# Side-chain replacements in a minibinder against a DUF6922 protein

A binder for this site has to cover aromatic and aliphatic side chains on a largely helical surface while accommodating the charged groups around them. The target is a DUF6922 domain-containing protein from Clostridia, possibly a single domain of it, and the binder has 84 residues. All structures and effects on binding described here are computed estimates, presumably reasonable but never measured.

Target sequence: MKLEVKRVEKTLPEEFKVYFWDVELCDLNIEKHKRFIIERILNFGDHRALKWVLSNYDEATIKEVVQNSRNLTPKTARFWQYYFKLSEEEMRCFIKH

Starting binder: SRLAEEIRRRFRELAKERDPGKEVLDLVLSAGLSEKARRAVRRRYEESGFDEEFVELVPPSREERVSFYKPVLEDLLKVVEENQ

Co-folded model of the target and the binder:
């Protein structure tokens, strides 16, 4: 029996290259770099990219990034605040210090 | 306030007929606000990022869409109260 099955690599779709202008896509690992990938796509991704994030990460992981990131744009932070029903005090993007 | 409660009532009536969607802004603006309050409401809504791409992420069930837009309404009503 031949066990040489081509594994499907967990890499970003090539069409997302436009959101990751500062790195090579082949250098991104979906698990290792998940916070960076989530932040970038939430900030700059189109509908397809946003759906991809929701399909590839559980909502608990996305919610943790939303709560603890300082790098979300005001628009992104506000939308995901409502999506997850968070108070401003639960989000680092809204805490002023 | 009576104004905020009337707006909430209209939101509940809208939600019985269809998904409230982006019409939350128009609902609040229809309430006879001062010009100061109108500008503040528009600014807060623009900061909320409800463009077409984000709106399509809102869950498809009617109840979940109402649940999503209710906090948006409450934020806008807080802005009304602070600026009326």
């Amino acid at each position: 029996m031949k066990l040489e099955v081509k594994r499907v690599e967990k890499t970003l779709p090539e069409e997302f290259k436009v959101y990751f202008w500062d790195v090579e896509l082949c250098d991104l690992n979906i698990e290792k770099h998940k916070r960076f990938i989530i932040e970038r796509i939430l900030n700059f991704g189109d509908h397809r990219a946003l759906k991809w994030v929701l399909s590839n990460y559980d909502e608990a992981t996305i919610k943790e990034v939303v709560q603890n990131s300082r790098n979300l744009t005001p628009k992104t932070a506000r939308f995901w605040q409502y999506y997850f029903k968070l108070s401003e005090e639960e989000m680092r993007c809204f805490i002023k210090h | 306030s009576r104004l905020a409660e009337e707006i909430r009532r209209r939101f509940r009536e809208l939600a019985k007929e269809r998904d409230p969607g982006k019409e939350v802004l128009d609902l609040v603006l229809s309430a006879g606000l001062s010009e100061k309050a109108r500008r503040a409401v528009r600014r807060r809504y623009e900061e909320s990022g409800f463009d077409e791409e984000f709106v399509e992420l809102v869950p498809p069930s009617r109840e979940e869409r109402v649940s999503f837009y209710k906090p948006v309404l409450e934020d806008l009503l807080k802005v009304v109260e602070e600026n009326q």

In the starting model, a long binder loop lies against the target's His47, Leu50, Lys51, Phe79 and Trp80, while the binder's fourth helix meets the target's Phe79, Tyr82, Tyr83 and Lys85. Each variant is built on the running best, initially the starting design, and its replacements are kept only if it is predicted to do better.

## L57Q

Leu57, in the binder's loop, packs against the target's Leu50, Lys51, Phe79 and Trp80. Introducing L57Q should make binding weaker. The variant has no reliably modelled pose, so its contacts are unknown. A polar amide is probably a poor substitute for leucine in these largely hydrocarbon surroundings.

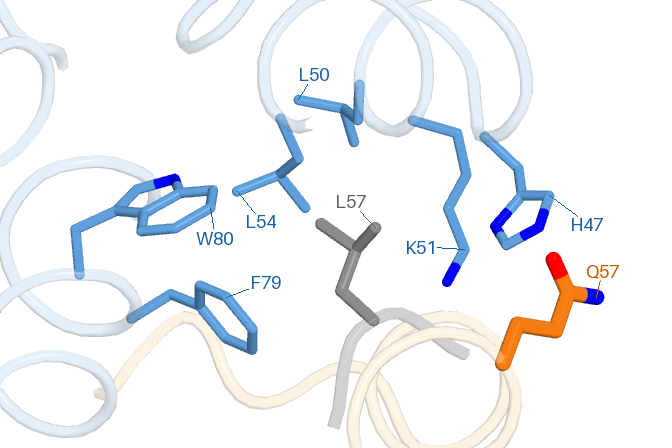
L57Q laid onto the earlier design's pose near the target's Leu50, Lys51, Phe79 and Trp80, with the old side chain gray, the new one orange and target residues blue. These views use one predicted model apiece and draw its polar contacts as dashes; the description keeps to bonds found in a majority of the models.

## S48W + F50Y + S67Y

In the binder's loop, Ser48 grazes the target's Lys75, Arg78, Phe79 and Tyr82, and Phe50 rests on the target's Phe79 and Tyr82. Binder Ser67, in the fourth helix, hydrogen-bonds to the target's Lys85. Against the running best, this variant loses on predicted affinity. Its placement is uncertain. All three replacements add bulk, so crowding is plausible, but none can be singled out.

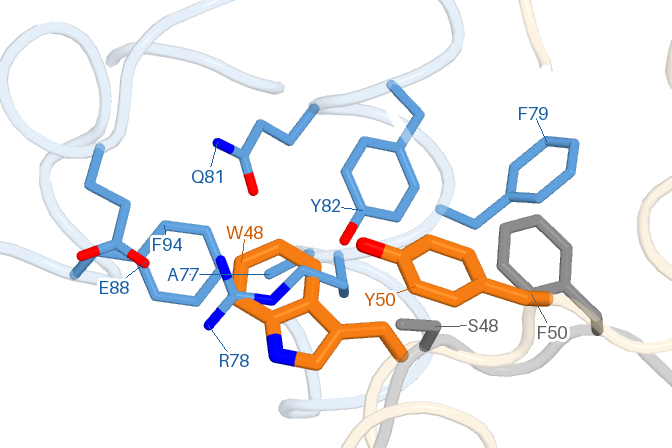
S48W and F50Y laid onto the earlier design's pose near the target's Arg78, Phe79 and Tyr82.

## E53D + E56Y + L57F

All three positions lie in the binder's loop. Glu53 brushes the target's His47, Glu56 packs against and hydrogen-bonds to that histidine, and Leu57 sits among the target's Leu50, Lys51, Phe79 and Trp80. With these replacements, the target is expected to find the binder a looser partner. No dependable pose emerges. Losing the hydrogen bond or forcing two rings into the loop could each contribute.

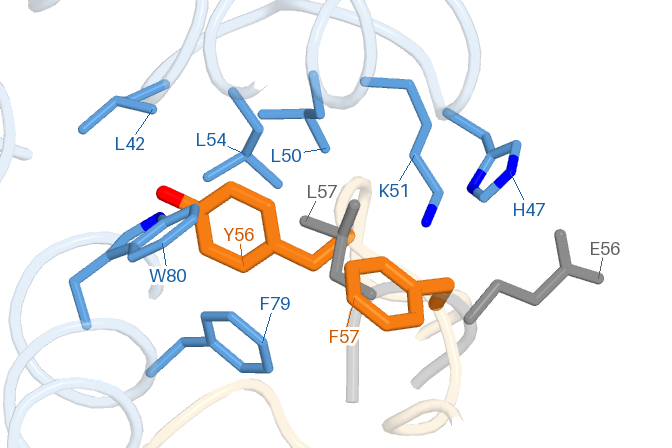
E56Y and L57F laid onto the earlier design's pose near the target's His47, Leu50, Phe79 and Trp80.

## L57Y

The binder is altered by L57Y alone, replacing the leucine that contacts the target's Leu50, Lys51, Phe79 and Trp80. Its predicted grip is thereby loosened. The model cannot place this variant with confidence. Aromatic neighbours do not guarantee room for another ring, and tyrosine may be too long and flat for this space.

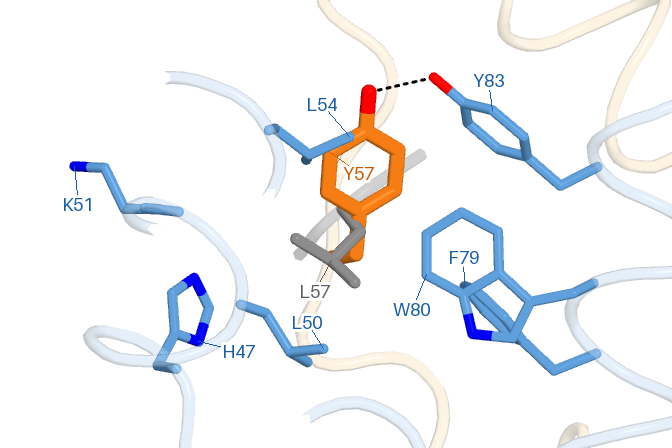
L57Y with the target's Leu50, Lys51, Phe79 and Trp80.

## F54Y

Binder Phe54, also in the loop, lies against the target's Leu50 and Phe79. Adding F54Y should weaken binding. The resulting pose is too uncertain to interpret. The only chemical difference is a hydroxyl at the ring's tip, which may lack either room or a hydrogen-bonding partner.

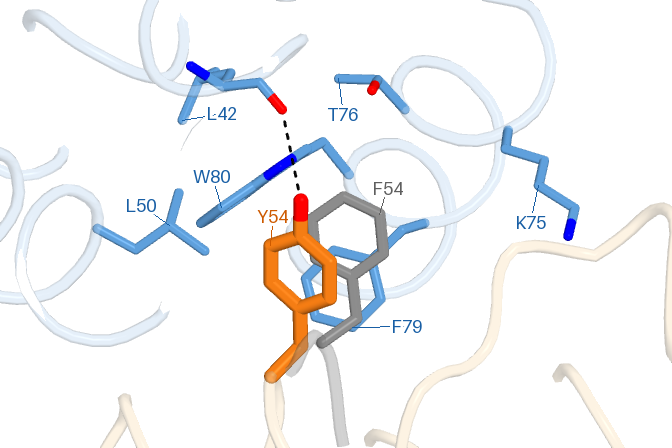
F54Y with the target's Leu42, Leu50, Phe79 and Trp80.

## V72I

Val72, in the binder's fourth helix, packs against the target's Tyr82. Against the running best, the V72I variant loses on computed affinity. No trustworthy pose shows where the extra carbon goes. Isoleucine keeps valine's branching and nonpolar character, so size is the likely difficulty.

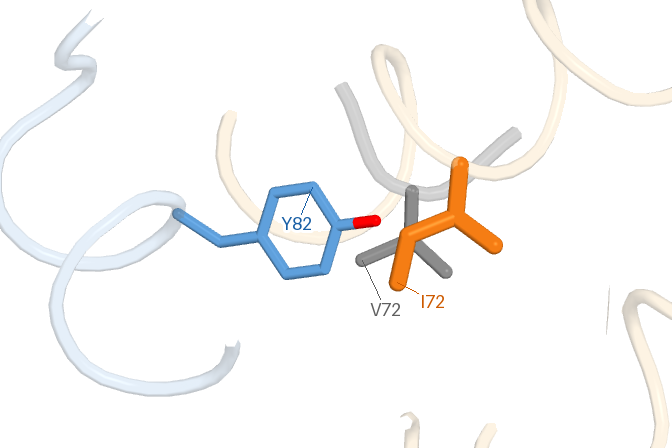
V72I beside the target's Tyr82.

## V72L

V72L replaces the same binder valine, next to the target's Tyr82, with a side chain that branches farther from the backbone. The target is predicted to find this variant a looser partner. Its binding geometry is also unresolved. Leucine generally suits helices better than valine, so the result again suggests limited space.

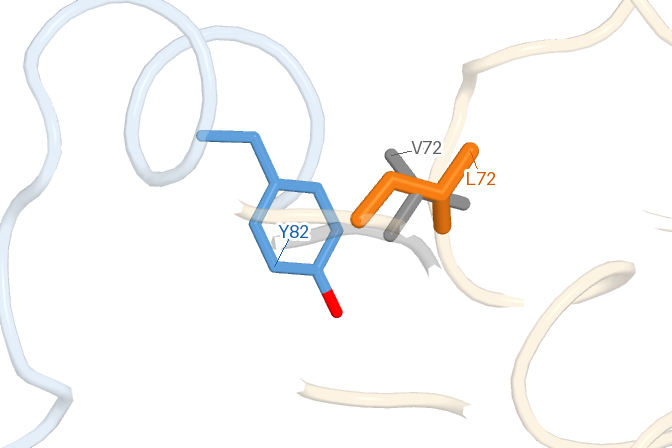
V72L beside the target's Tyr82.

## L57W

The binder is altered by L57W, putting the largest aromatic side chain where leucine meets the target's Leu50, Lys51, Phe79 and Trp80. Its modelled grip is loosened, and no credible pose is obtained. Taken with the glutamine and tyrosine variants, this suggests that the position needs both nonpolar character and a compact shape.

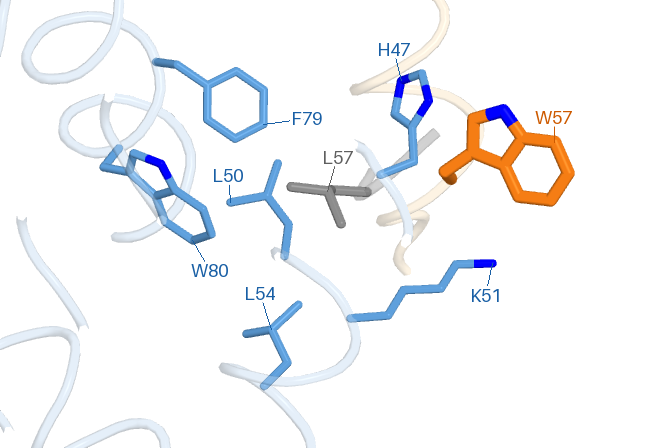
L57W with the target's Leu50, Lys51, Phe79 and Trp80.

## A31S + G49M + F54K

These replacements all fall in binder loops. Ala31 has no lasting target contact, Gly49 only skims the target's Lys75, and Phe54 packs against the target's Leu50 and Phe79. Together the changes should make binding weaker. The model settles on no reliable arrangement. Lysine would bring a charge to a nonpolar patch, and removing glycine could strain the loop, but their effects cannot be separated.

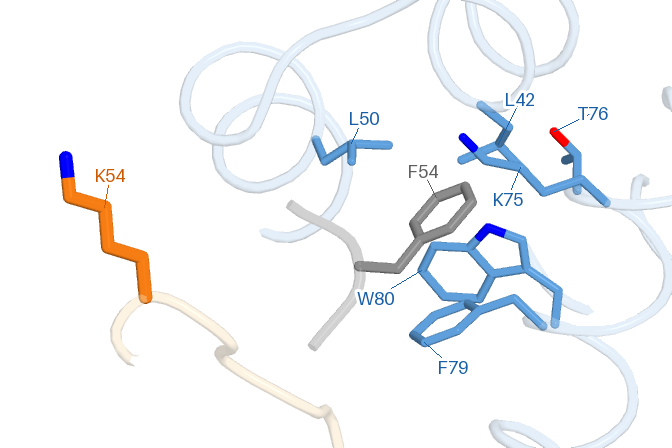
F54K laid onto the earlier design's pose near the target's Leu50, Phe79 and Trp80.

## P71A

Pro71 lies within the binder's fourth helix and makes only glancing contact with the target's Tyr82. Against the running best, the P71A variant wins on predicted affinity by a large margin. Ala71 now packs against that tyrosine, and binder Pro59 gains contact with the target's Tyr83. Alanine restores the backbone hydrogen-bond donor that proline lacks, probably letting a more regular helix settle onto the target. P71A is carried forward.

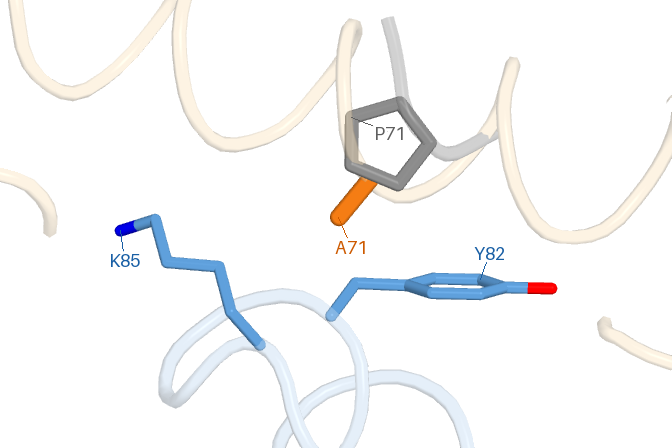
P71A with the target's Tyr82 and Lys85.

## S67E + F68S + V72I

On the binder's fourth helix, Ser67 hydrogen-bonds to the target's Lys85, Phe68 contacts the target's Phe79, Tyr82 and Tyr83, and Val72 also touches Tyr82. With all three replaced, the target is expected to find the binder a much looser partner. The variant cannot be confidently positioned. Loss of the phenyl ring is a plausible cause, although V72I was already unfavorable alone and the share of S67E is unknown.

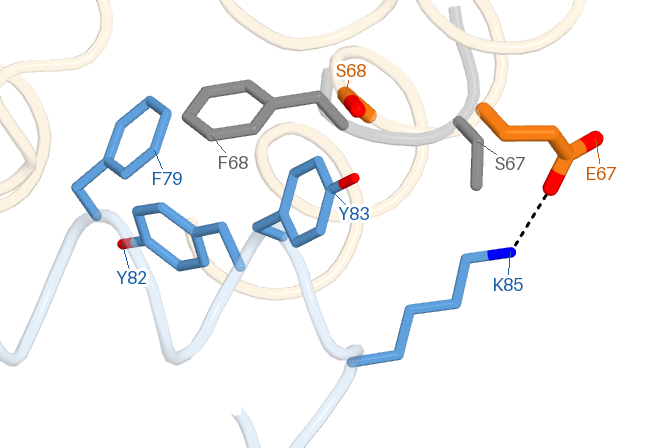
S67E and F68S with the target's Phe79, Tyr82, Tyr83 and Lys85.

## P60S

The binder is altered by P60S, at a loop position with no persistent target contact. Its predicted grip is thereby tightened. Ser60 makes no steady contact either, but binder Val55 now packs against the target's Phe79, and binder Val58 against the target's His47 and Leu50. Binder Arg44 stops packing against the target's Arg78. The benefit appears indirect, perhaps because removing proline lets the loop adjust to the surface. P60S is carried forward.

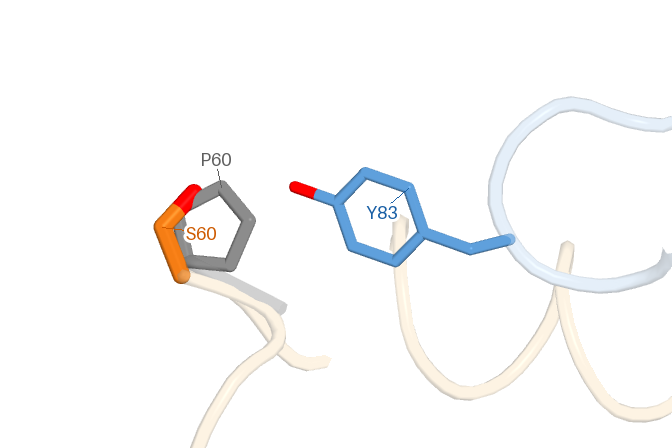
P60S with the target's Tyr83.

## R44Y

Arg44, in the binder's third helix, lies near the like-charged Arg78 of the target and forms a salt bridge with the target's Glu88. Introducing R44Y should make binding much weaker. Tyr44 only grazes the target's Arg78, and the binder shifts. Binder Val58 trades the target's His47 and Leu50 for Tyr83, and binder Phe54 loses the target's Asp46. The salt bridge seems to be worth more than any relief from repulsion.

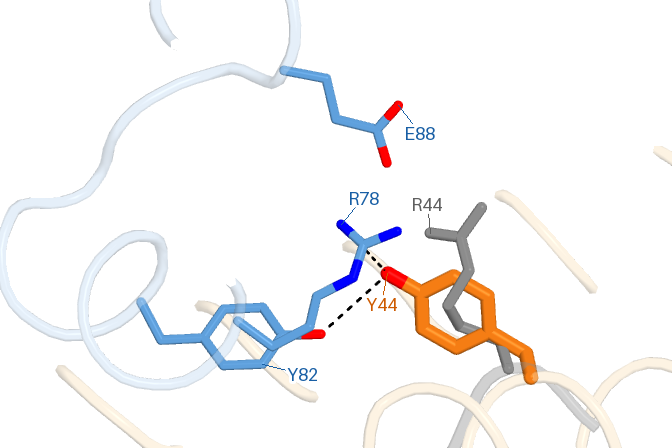
R44Y with the target's Arg78, Tyr82 and Glu88.

## K22E + F54H + V58I

Lys22, in the binder's second helix, has no steady contact with the target. In the binder's loop, Phe54 now touches the target's Asp46, His47, Leu50 and Phe79, and Val58 touches the target's His47 and Leu50. Against the running best, this variant wins on predicted affinity, and all three replacements are carried forward.

The pose shifts, with His54 retaining the target's Leu50 and Phe79, Ile58 moving onto Phe79, and Glu22 still away from the interface. Binder Arg44, Ser48 and Glu53 gain packing against the target's Arg78, Tyr82 and Asp46, respectively. Binder Val55, Leu57 and Pro59 lose the target's Phe79, His47 and Tyr83, respectively. Histidine keeps a flat ring without tyrosine's length, which may explain why it is accommodated, but no single replacement can be credited.

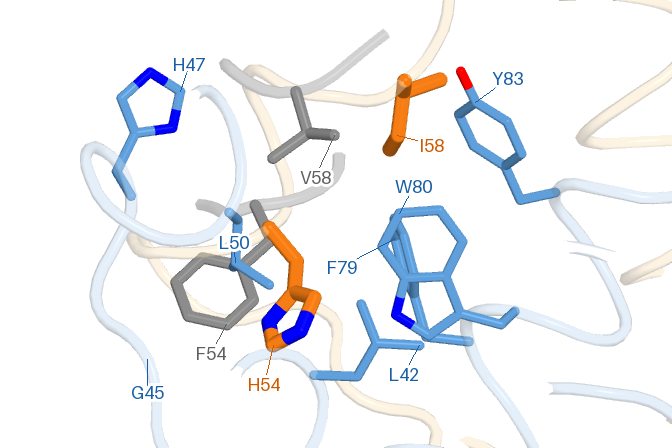
F54H and V58I with the target's His47, Leu50, Phe79 and Tyr83.

## D75I

Asp75, in the binder's fourth helix, forms a salt bridge with the target's Arg78 and both packs against and hydrogen-bonds to the target's Tyr82. It also lies close to the target's like-charged Glu88. If D75I is introduced, the target is predicted to find the binder a far looser partner. Ile75 contacts the target's Gln81 and Tyr82 but can make neither polar interaction. Binder Ser48 and Ala71 also lose packing against the target's Arg78 and Tyr82, respectively. Nonpolar contact apparently cannot make up for the carboxylate.

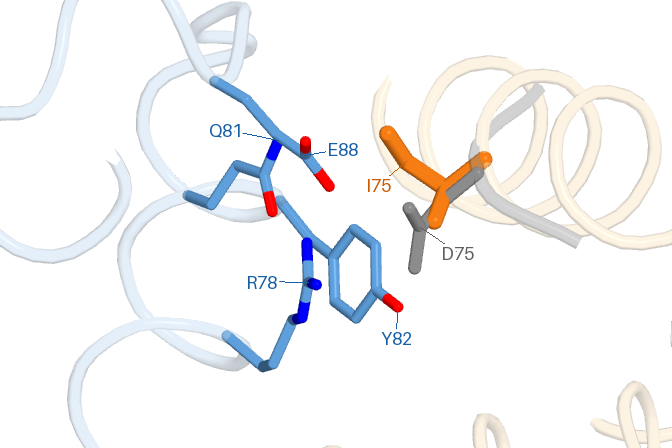
D75I with the target's Arg78, Gln81, Tyr82 and Glu88.

## F68I

The binder is altered by F68I, removing the ring on its fourth helix that spans the target's Phe79, Tyr82 and Tyr83. Its predicted grip is greatly loosened. Ile68 reaches only Tyr83, and the pose changes. Binder Asp51, Val55 and Leu57 pick up the target's Lys75, Phe79 and His47, respectively, but binder Ser48 loses the target's Tyr82 and binder Arg44 no longer packs against the target's Arg78. Isoleucine probably lacks the reach and flat face needed to span the aromatic cluster.

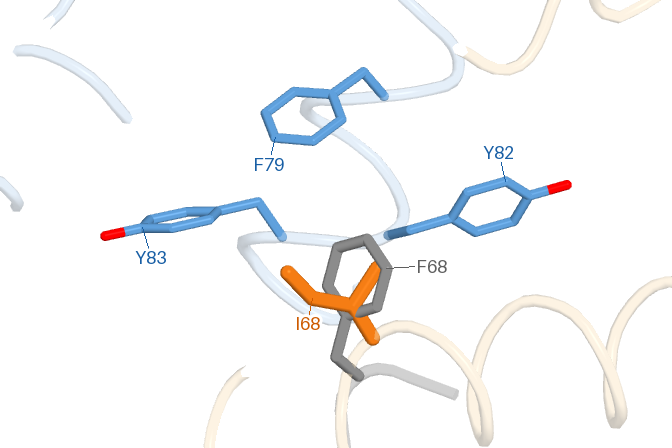
F68I with the target's Phe79, Tyr82 and Tyr83.

## L57R

Binder Leu57 still sits among the target's Leu50, Lys51, Phe79 and Trp80. Adding L57R should weaken binding. Arg57 gives up that packing, instead contacting and hydrogen-bonding to the target's His47 and making a backbone hydrogen bond with the target's Lys51. Binder Ile58 gains the target's Tyr83, while binder Ser48 and Glu53 lose the target's Tyr82 and Asp46, respectively. The new polar bonds seem not to repay the loss of a well-fitted nonpolar side chain.

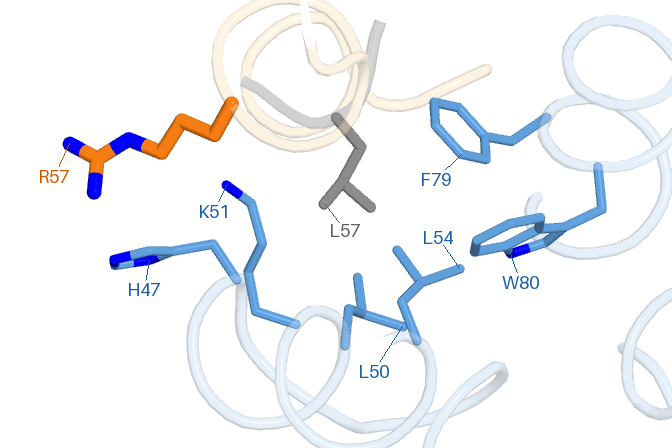
L57R with the target's His47, Leu50, Lys51, Phe79 and Trp80.

## F68L

F68L puts leucine in place of the binder ring that contacts the target's Phe79, Tyr82 and Tyr83. Against the running best, the variant loses on computed affinity, though less heavily than F68I. Leu68 likewise keeps only Tyr83. Binder Ser48 gains a hydrogen bond between its backbone and that of the target's Phe79, but binder Glu53, Ile58 and Ala71 lose interactions with the target's His47, Phe79 and Tyr82, respectively. Leucine may suit the helix better than isoleucine, yet neither reproduces the ring's coverage.

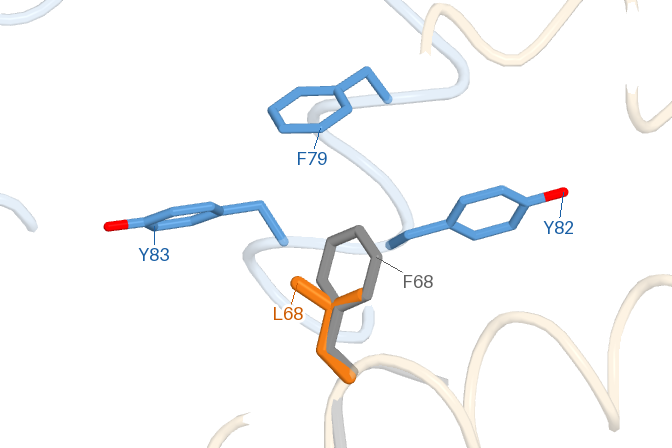
F68L with the target's Phe79, Tyr82 and Tyr83.

## E47Q + S67W + K78H

Glu47, in the binder's third helix, lightly touches the target's Pro74, Lys75 and Arg78. On the binder's fourth helix, Ser67 packs against the target's Lys85, and Lys78 forms salt bridges with the target's Glu88 and Glu89. With these replacements, the target is expected to find the binder a looser partner. Gln47 and Trp67 keep the contacts of their predecessors, whereas His78 has no steady target contact. The lost salt bridges are the most visible explanation, though K78H is not tested alone.

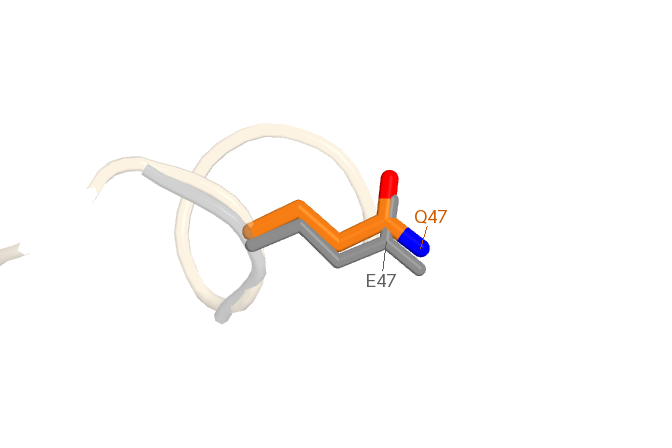
E47Q, with no target residue close enough to be drawn.

## The resulting design

The best design overall carries K22E + F54H + V58I + P60S + P71A. It is predicted to bind far better than the starting design, and its interface is modelled with confidence.

Final binder: SRLAEEIRRRFRELAKERDPGEEVLDLVLSAGLSEKARRAVRRRYEESGFDEEHVELIPSSREERVSFYKAVLEDLLKVVEENQ

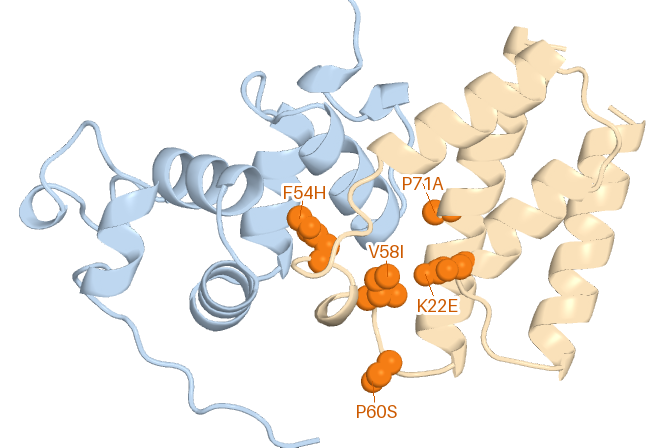
The whole final complex, with the target pale blue, the binder pale orange and side chains that differ from the start shown as orange spheres.

## What this target wants from a binder

The predictions favor close-fitting side chains over the target's nonpolar core. Binder position 68 does best with phenylalanine spanning the target's Phe79, Tyr82 and Tyr83, and position 57 with leucine against the target's Leu50, Lys51, Phe79 and Trp80. Beside the target's Tyr82, small residues are preferred, namely alanine at binder position 71 and valine at 72. Binder His54 and Ile58 add coverage of the target's Phe79, although they are supported only as part of a combined change.

Around this core, the predictions favor paired charges. Binder Asp75 engages the target's Arg78 and Tyr82, and binder Arg44 engages the target's Glu88, both despite a like charge nearby. Binder Lys78, facing the target's Glu88 and Glu89, is probably worth keeping as well.

The modelled results argue against proline at binder positions 60 and 71, polar or aromatic replacements at 57, tyrosine at 54, extra bulk at 72, aliphatic substitutes at 68, and giving up the salt bridges at 44 and 75 for uncharged side chains.